The surface we are looking at is mostly helical, with an acidic stretch on one side, a hydrophobic middle, and a helix rich in small residues on the other. It belongs to an HPt domain-containing protein from Thermodesulfobacteriota, and a 65-residue minibinder covers it. Every structure and effect here is a prediction, with no binding measurements behind it.

Target sequence: MVKWQREKLLQELEPEELNELLEIFYLSSKQLTEEIEKALSSGEIDTVREKAHSLKGACATIFLEEAHVLAFNLEKAVSLAEAQNLFKKLKKELKAFWQMLEKRSKDNDK

Starting binder: MRFEEFVRIMRRGSSNPRLVEIAIKLFRILEEDPDDEETLDFLISFFIDPEIREALRAALRAAQQ

In silico complex, binder last:
Amino acid sequence: MVKWQREKLLQELEPEELNELLEIFYLSSKQLTEEIEKALSSGEIDTVREKAHSLKGACATIFLEEAHVLAFNLEKAVSLAEAQNLFKKLKKELKAFWQMLEKRSKDNDK
Amino acid sequence: MRFEEFVRIMRRGSSNPRLVEIAIKLFRILEEDPDDEETLDFLISFFIDPEIREALRAALRAAQQ
Repeated sequence: MVKWQREKLLQELEPEELNELLEIFYLSSKQLTEEIEKALSSGEIDTVREKAHSLKGACATIFLEEAHVLAFNLEKAVSLAEAQNLFKKLKKELKAFWQMLEKRSKDNDK
Repeated sequence: MRFEEFVRIMRRGSSNPRLVEIAIKLFRILEEDPDDEETLDFLISFFIDPEIREALRAALRAAQQ
């Protein structure tokens, strides 16, 4: 189960506002992850760092702490091999969160 | 203060007032976070209008001086 501090968001956001934020995060994090994967396969480490920086901000905004730490470390990676290992872990965390969001969306349709 | 200028820019130029109010609430929470630059960059992506994005980025850069 993904650790997520949603309580900070709910102190300020109505449930519908949270849903809109999460939809934006879902779409943007998937796009950023695809861009990082392509950059890693091409050895473009500067692009990896740029996209990791953006993903770090997205994770911090919604208080997704473990993914935030992994994105921070990915941005600071000094080698392609380190970046590939960190990205593998980050993608695993994000996929778990995306699955949670997809389940949450199906429940809201009821 | 960066918060008041951020709010002023967003409300003036945005065609989506619902997203503006969400961003304002998040910005208030994030001012308590010591590492807020990256999260402000994400919030700026809520806005489709390039003029608003550039104004918000300029305000962020000015606040970091």

The binder's second helix lies along target E12, E17, E20 and L21, while its third crosses the target helix from H53 to T61. Substitutions are always in the binder, and the residues they touch are the target's. We compare each design with the working design, the best so far, which at first is the starting binder.

## Design 1

We begin with R18G+L19N+E38K. Binder R18 and E38 form salt bridges with target E20 and K56 respectively, while L19 grazes E20 and I24. Predicted affinity decreases. No reliable pose emerges, plausibly because both ion pairs are removed and a lysine would face another lysine.

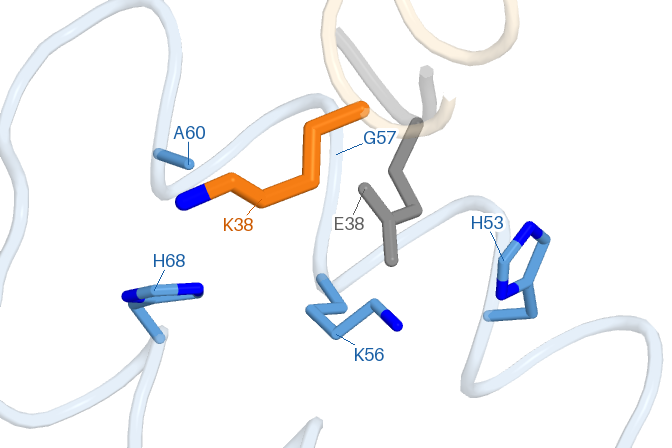
E38K near target H53, K56 and G57, with the old side chain gray, the new one orange and target residues blue. Dashes in these pictures mark polar contacts in a single prediction; only those that persist from model to model count as bonds in the text.

## Design 2

Next comes K25R+F46L. Binder K25 lies against target E12 and L13 and pairs with E17; F46 brushes I24. The result is a poorer predicted binder, with an uncertain placement. Arginine keeps the positive charge, so charge alone cannot explain this, and either substitution could be responsible.

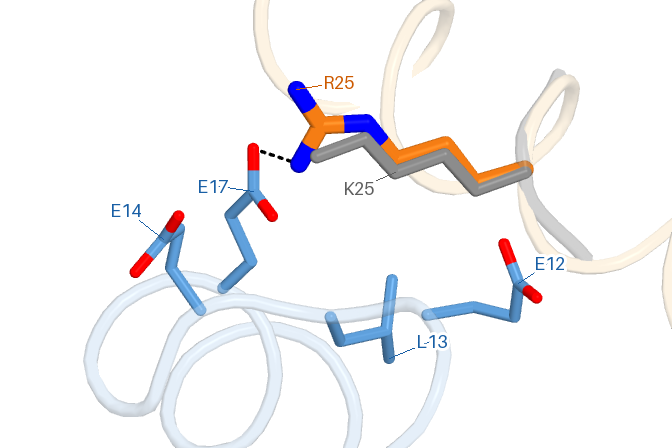
K25R beside target E12, L13 and E17.

## Design 3

K25G+T39S changes that same lysine along with T39, which rests on target G57, A60 and T61. This is expected to hurt. The binder finds no dependable position, perhaps because glycine gives up the salt bridge and makes the helix less stable.

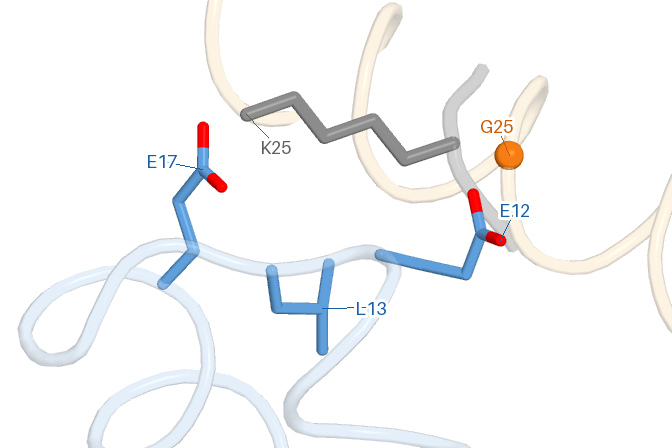
K25G with target E12, L13 and E17.

## Design 4

In K25L+F46W, we replace the partner of target E17 and the ring that skims target I24. Predicted affinity falls sharply, and the pose is unresolved. Leucine cannot pair with glutamate, and tryptophan may be too bulky.

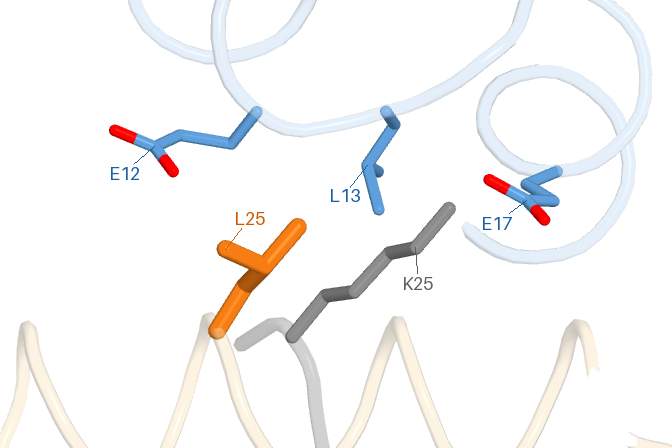
K25L facing target E12, L13 and E17.

## Design 5

K25E+L26W alters neighbors: K25 at the acidic stretch, and L26, which sits on target L21 and T61. The pair is predicted to be damaging. Without a trustworthy pose, we can only suspect repulsion from the target's glutamates and crowding by the large ring.

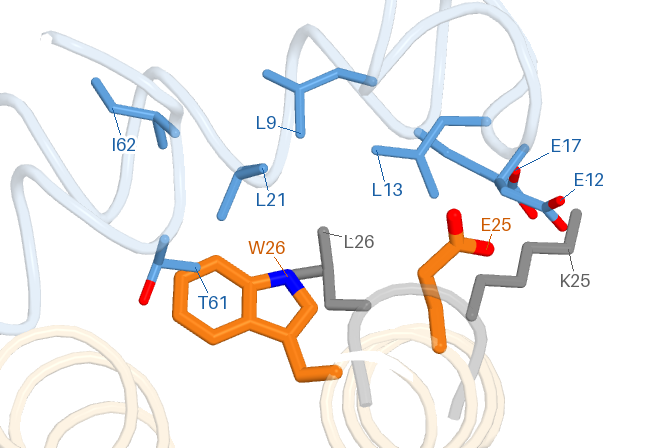
K25E+L26W, laid onto the earlier design's pose, near target E12, E17, L21 and T61.

## Design 6

Now consider K25Y+L30Y+T39V. Binder K25 pairs with target E17, L30 just reaches F63, and T39 lies over G57, A60 and T61. Predicted affinity decreases, and no clear docking arrangement appears. The lost positive charge is one candidate cause among several.

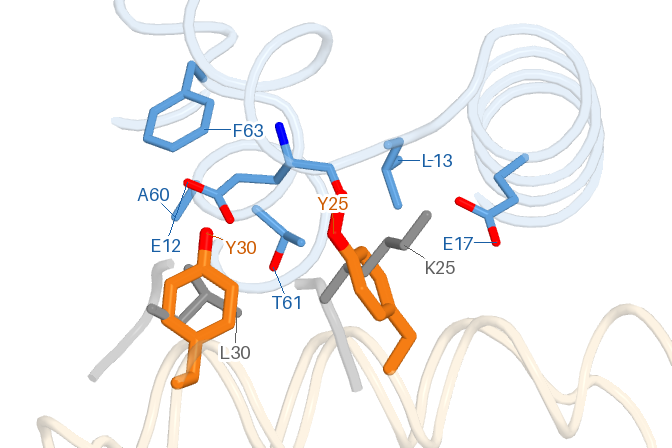
K25Y+L30Y with target E12, E17, T61 and F63.

## Design 7

K25E+F42Y reverses the charge facing target E17 and adds a hydroxyl to F42, which covers target G57, A58 and T61. This is a much poorer predicted binder, with no convincing pose. Design 5 shares K25E and loses less, so the hydroxyl may fit badly against this shallow surface.

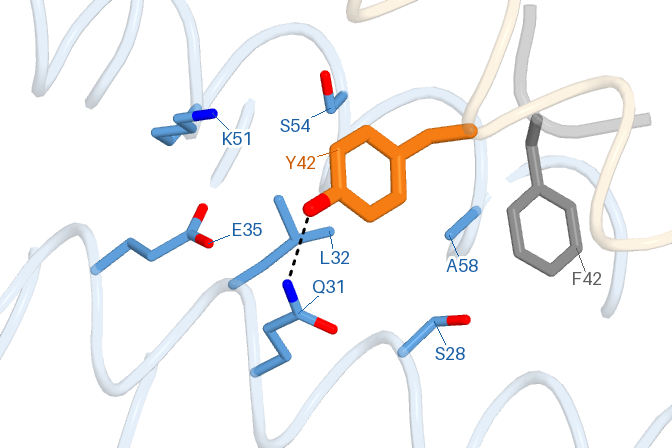
F42Y among target S28, S54 and A58.

## Design 8

K25E+E38K+F42Y repeats those substitutions and also changes E38, the partner of target K56. Again predicted affinity falls steeply, leaving the placement uncertain. The two charge reversals offer no rescue, presumably because each confronts a like charge on the target.

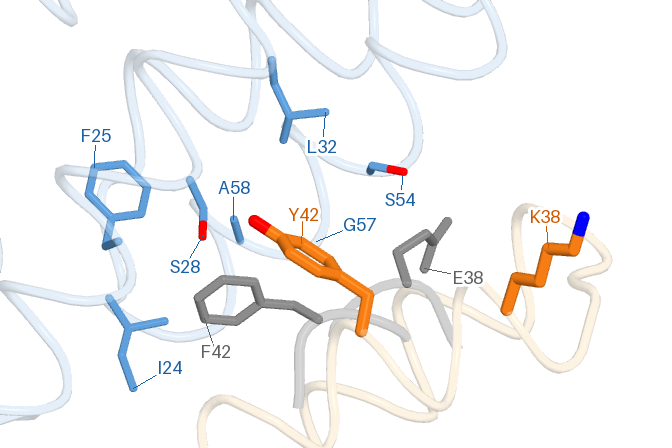
E38K+F42Y with target F25, S54, G57 and A58.

## Design 9

With R18L+D41N we remove two charges: R18 pairs with target E20, and D41 has only a glancing contact with H53. The combination is expected to hurt. No pose is reliable, though losing the E20 salt bridge, as in design 1, is a reasonable suspect.

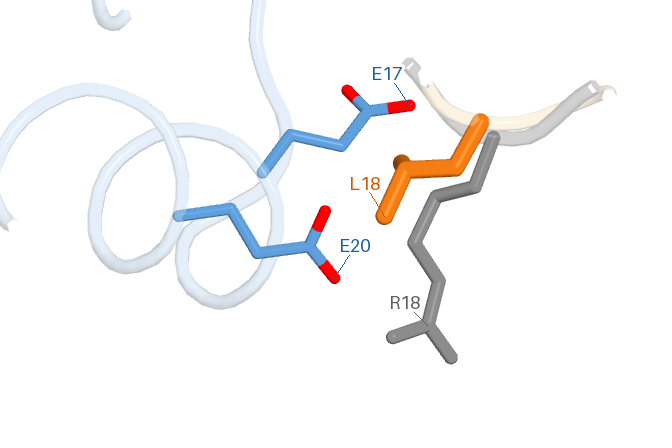
R18L, laid onto the earlier design's pose, beside target E17 and E20.

## Design 10

I29L+T39V+F46L touches both helices. Binder I29 meets target E12 and F63, T39 meets G57, A60 and T61, and F46 skims I24. The set is predicted to be highly damaging. These are modest chemical changes, and with the pose unresolved, contacts cannot explain the loss.

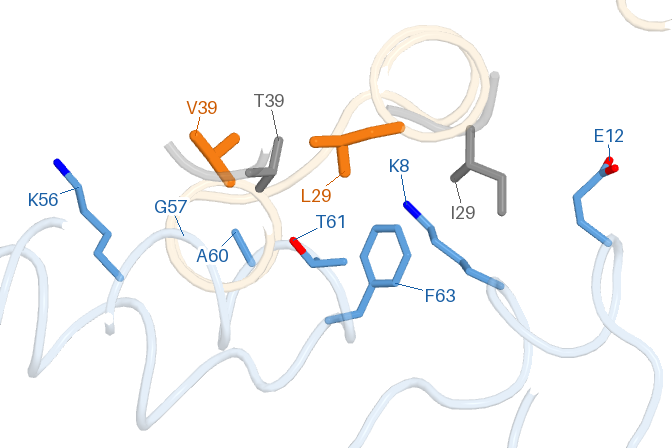
I29L+T39V, laid onto the earlier design's pose, near target E12, G57, T61 and F63.

## Design 11

In L30H+I52V, binder L30 is only lightly in touch with target F63, and I52, on the fourth helix, has no lasting target contact. Predicted affinity increases, and this becomes the working design.

H30 lies against target T61 and F63 and hydrogen-bonds to the T61 backbone. Histidine offers both a flat ring and polar nitrogens, which suits the end of a target helix, where backbone groups often lack partners. V52 stays off the interface, so H30 is the likelier contributor, although neither is tested alone.

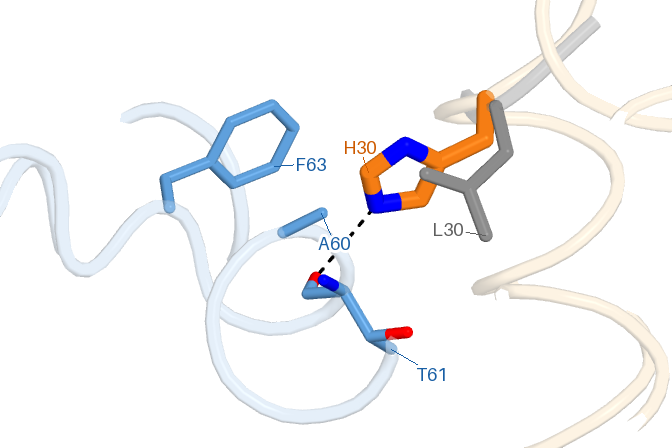
L30H next to target A60, T61 and F63.

## Design 12

From this new base we try L26E+E38K+F42E. Binder L26 contacts target L21 and T61, E38 pairs with K56, and F42 covers G57, A58 and T61. Predicted affinity drops heavily, and no credible pose remains. Burying two carboxylates where hydrophobic side chains sat is probably costly.

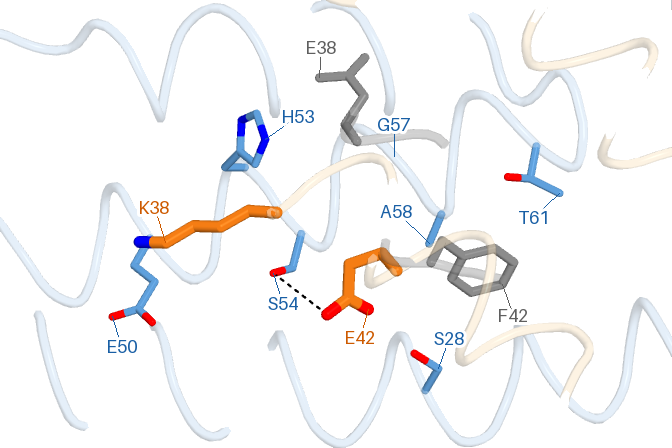
E38K+F42E with target H53, G57, A58 and T61.

## Design 13

Next is L19Q+E32K+F46L. In the working design, binder L19 rests on target E20, loop residue E32 makes no persistent contact, and F46 lies against S28. The combination is predicted to be strongly advantageous, and we carry all three substitutions forward.

Q19 hydrogen-bonds to target E20 and touches I24; an amide is a more natural partner for a carboxylate than leucine is. L46 settles among target I24, F25, A58 and T61, perhaps fitting where the rigid ring could not. K32 still makes no steady contact.

Elsewhere, binder I22 gains target L21, R28 gains E12, and I29 gains L13, while E38 loses its K56 salt bridge and F42 leaves A58. Since F46L also appears in designs 2 and 10, any benefit it brings seems to depend on its companions, and no single substitution can take the credit.

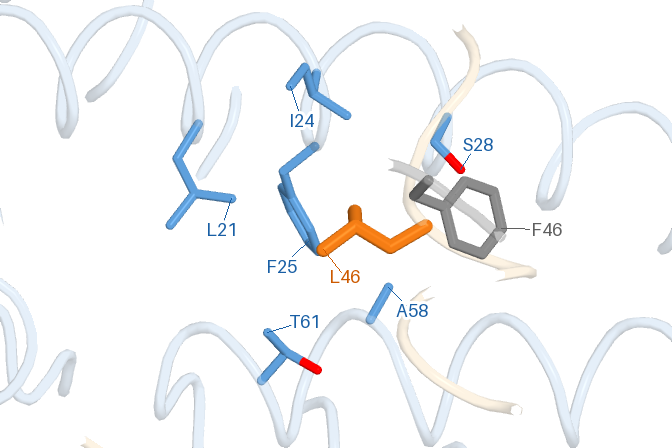
F46L among target I24, F25, A58 and T61, with the old binder laid onto the new pose.

## Design 14

Now we make I29L+F42N+S45G. Binder I29 nestles among target L9, E12, L13 and F63, F42 lies on K56 and G57, and S45 hydrogen-bonds to S54. Predicted affinity decreases greatly.

L29 misses target L13, N42 keeps only G57, and G45 has no stable contact. Binder R28, L46 and I48 also lose target E12, F25 and L27 respectively, suggesting a general loosening.

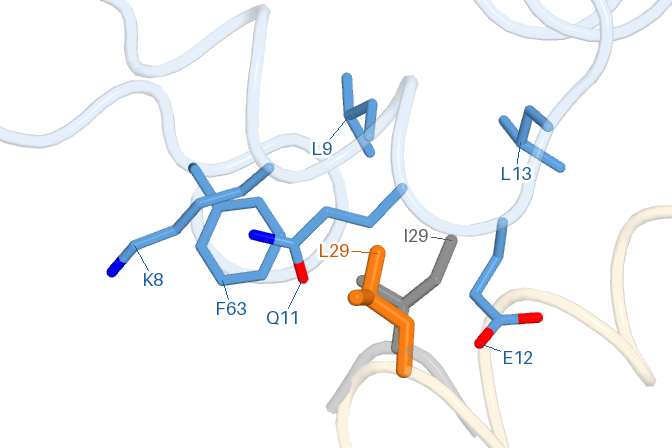
I29L amid target L9, E12, L13 and F63.

## Design 15

F42N+S45G changes only the ring over target K56 and G57 and the serine bonded to S54. It is a poorer predicted binder than the working design, though the loss is smaller than in design 14.

The K56 contact and S54 hydrogen bond disappear, as does the bond from binder K25 to the target E12 backbone. The two designs differ only by I29L, so leucine adds harm in this setting, probably because its different branching fits the hydrophobic patch less well.

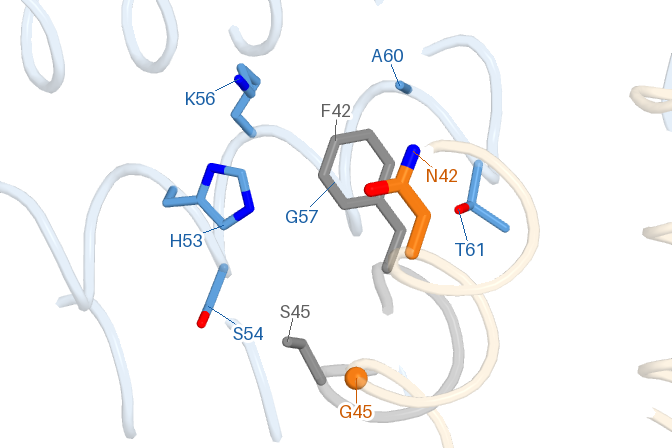
F42N+S45G across from target S54, K56 and G57.

## Design 16

L26H+F42Q puts polar side chains in place of L26, on target L21 and T61, and F42, on K56 and G57. This is expected to hurt badly. The binder cannot be placed with confidence, consistent with one or both sites needing hydrophobic cover.

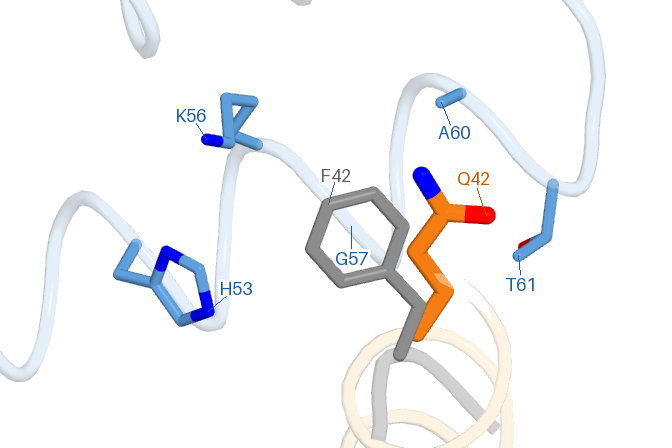
F42Q near target K56, G57 and T61.

## Design 17

In I24V+I29L+F42N, binder I24 has no regular target contact, I29 fills the patch around target L13 and F63, and F42 covers K56 and G57. Predicted affinity falls a long way.

V24 remains off the interface, while L29 again loses L13 and N42 loses K56. A new hydrogen bond from binder N16 to target E20 does not compensate. With S45 intact here, the substitutions shared with design 14 are the likely cause.

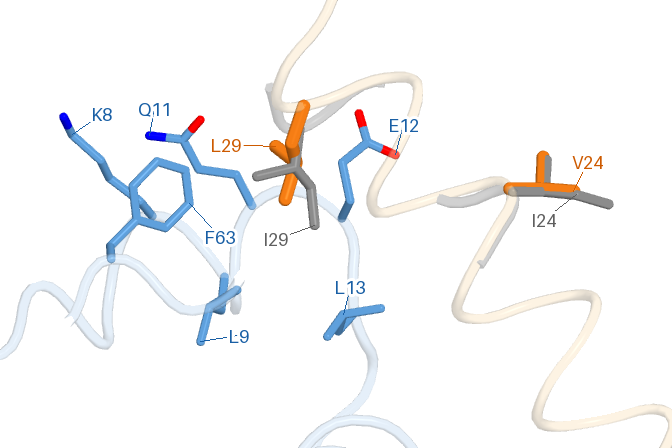
I24V+I29L with target L9, E12, L13 and F63.

## Design 18

R18W+Q19E+I48L changes two binder residues that bond to target E20, plus loop residue I48, which touches target L27. The trio is predicted to be very damaging.

W18 still leans on E20 but cannot form a salt bridge, and neither E19 nor L48 holds a contact. Trading a positive charge and a hydrogen-bond donor for a ring and an acid probably suits that glutamate poorly.

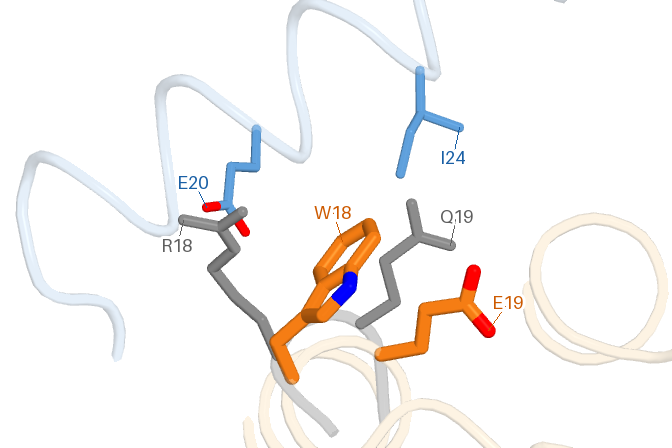
R18W+Q19E beside target E20 and I24.

## Design 19

Q19E+I29L+H30F replaces the glutamine bonded to target E20, the isoleucine against L13 and F63, and the histidine bonded to the T61 backbone. We get a far poorer predicted binder, without a dependable pose. Glutamate may repel E20, and phenylalanine cannot make histidine's hydrogen bond, but we cannot separate these effects from that of I29L.

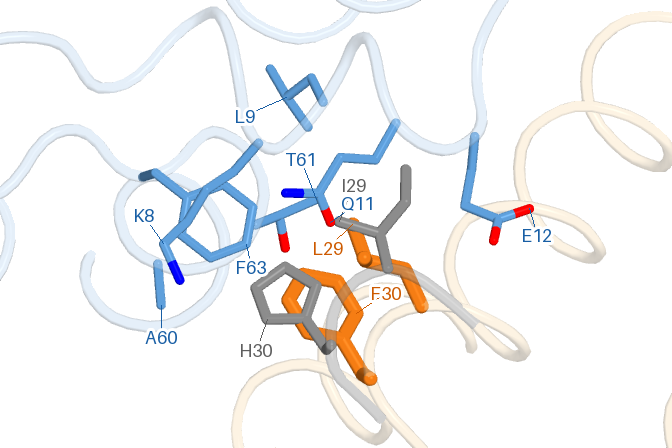
I29L+H30F near target L9, E12, T61 and F63.

## What this target wants

The best overall is design 13, carrying L19Q+L30H+E32K+F46L+I52V. Its modelled interface is confident, and its predicted affinity is far above that of the starting binder.

Final binder: MRFEEFVRIMRRGSSNPRQVEIAIKLFRIHEKDPDDEETLDFLISLFIDPEVREALRAALRAAQQ

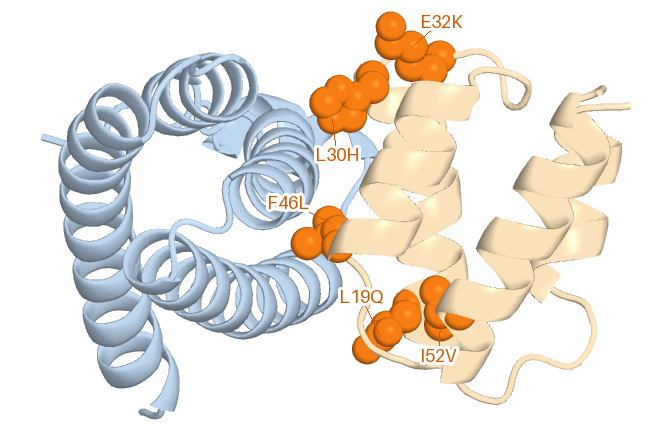
The final complex, with the target pale blue, the binder pale orange and side chains that differ from the start as orange spheres.

Along the acidic stretch, the predictions favor positive charges and hydrogen-bond donors: binder R18 and Q19 for target E20, and K25 for E17 and the E12 backbone. In the middle, they favor aliphatic side chains, with binder I22 and L26 on target L21, I29 against L9, L13 and F63, and L46 among I24, F25 and A58. Binder I48 extends this cover to target L27.

On the helix of small residues, they favor binder F42 lying over target G57, flanked by polar contacts from D41 to H53, S45 to S54, and H30 to the T61 backbone. The starting salt bridge from binder E38 to target K56 appears dispensable.

The predictions argue against acids at binder positions 19 and 25, giving up R18 or K25, polar replacements at 26 and 42, and even the mild change to leucine at 29. Because the substitutions come in groups, these preferences are inferences from recurring patterns, and whether any of these designs really binds remains unknown.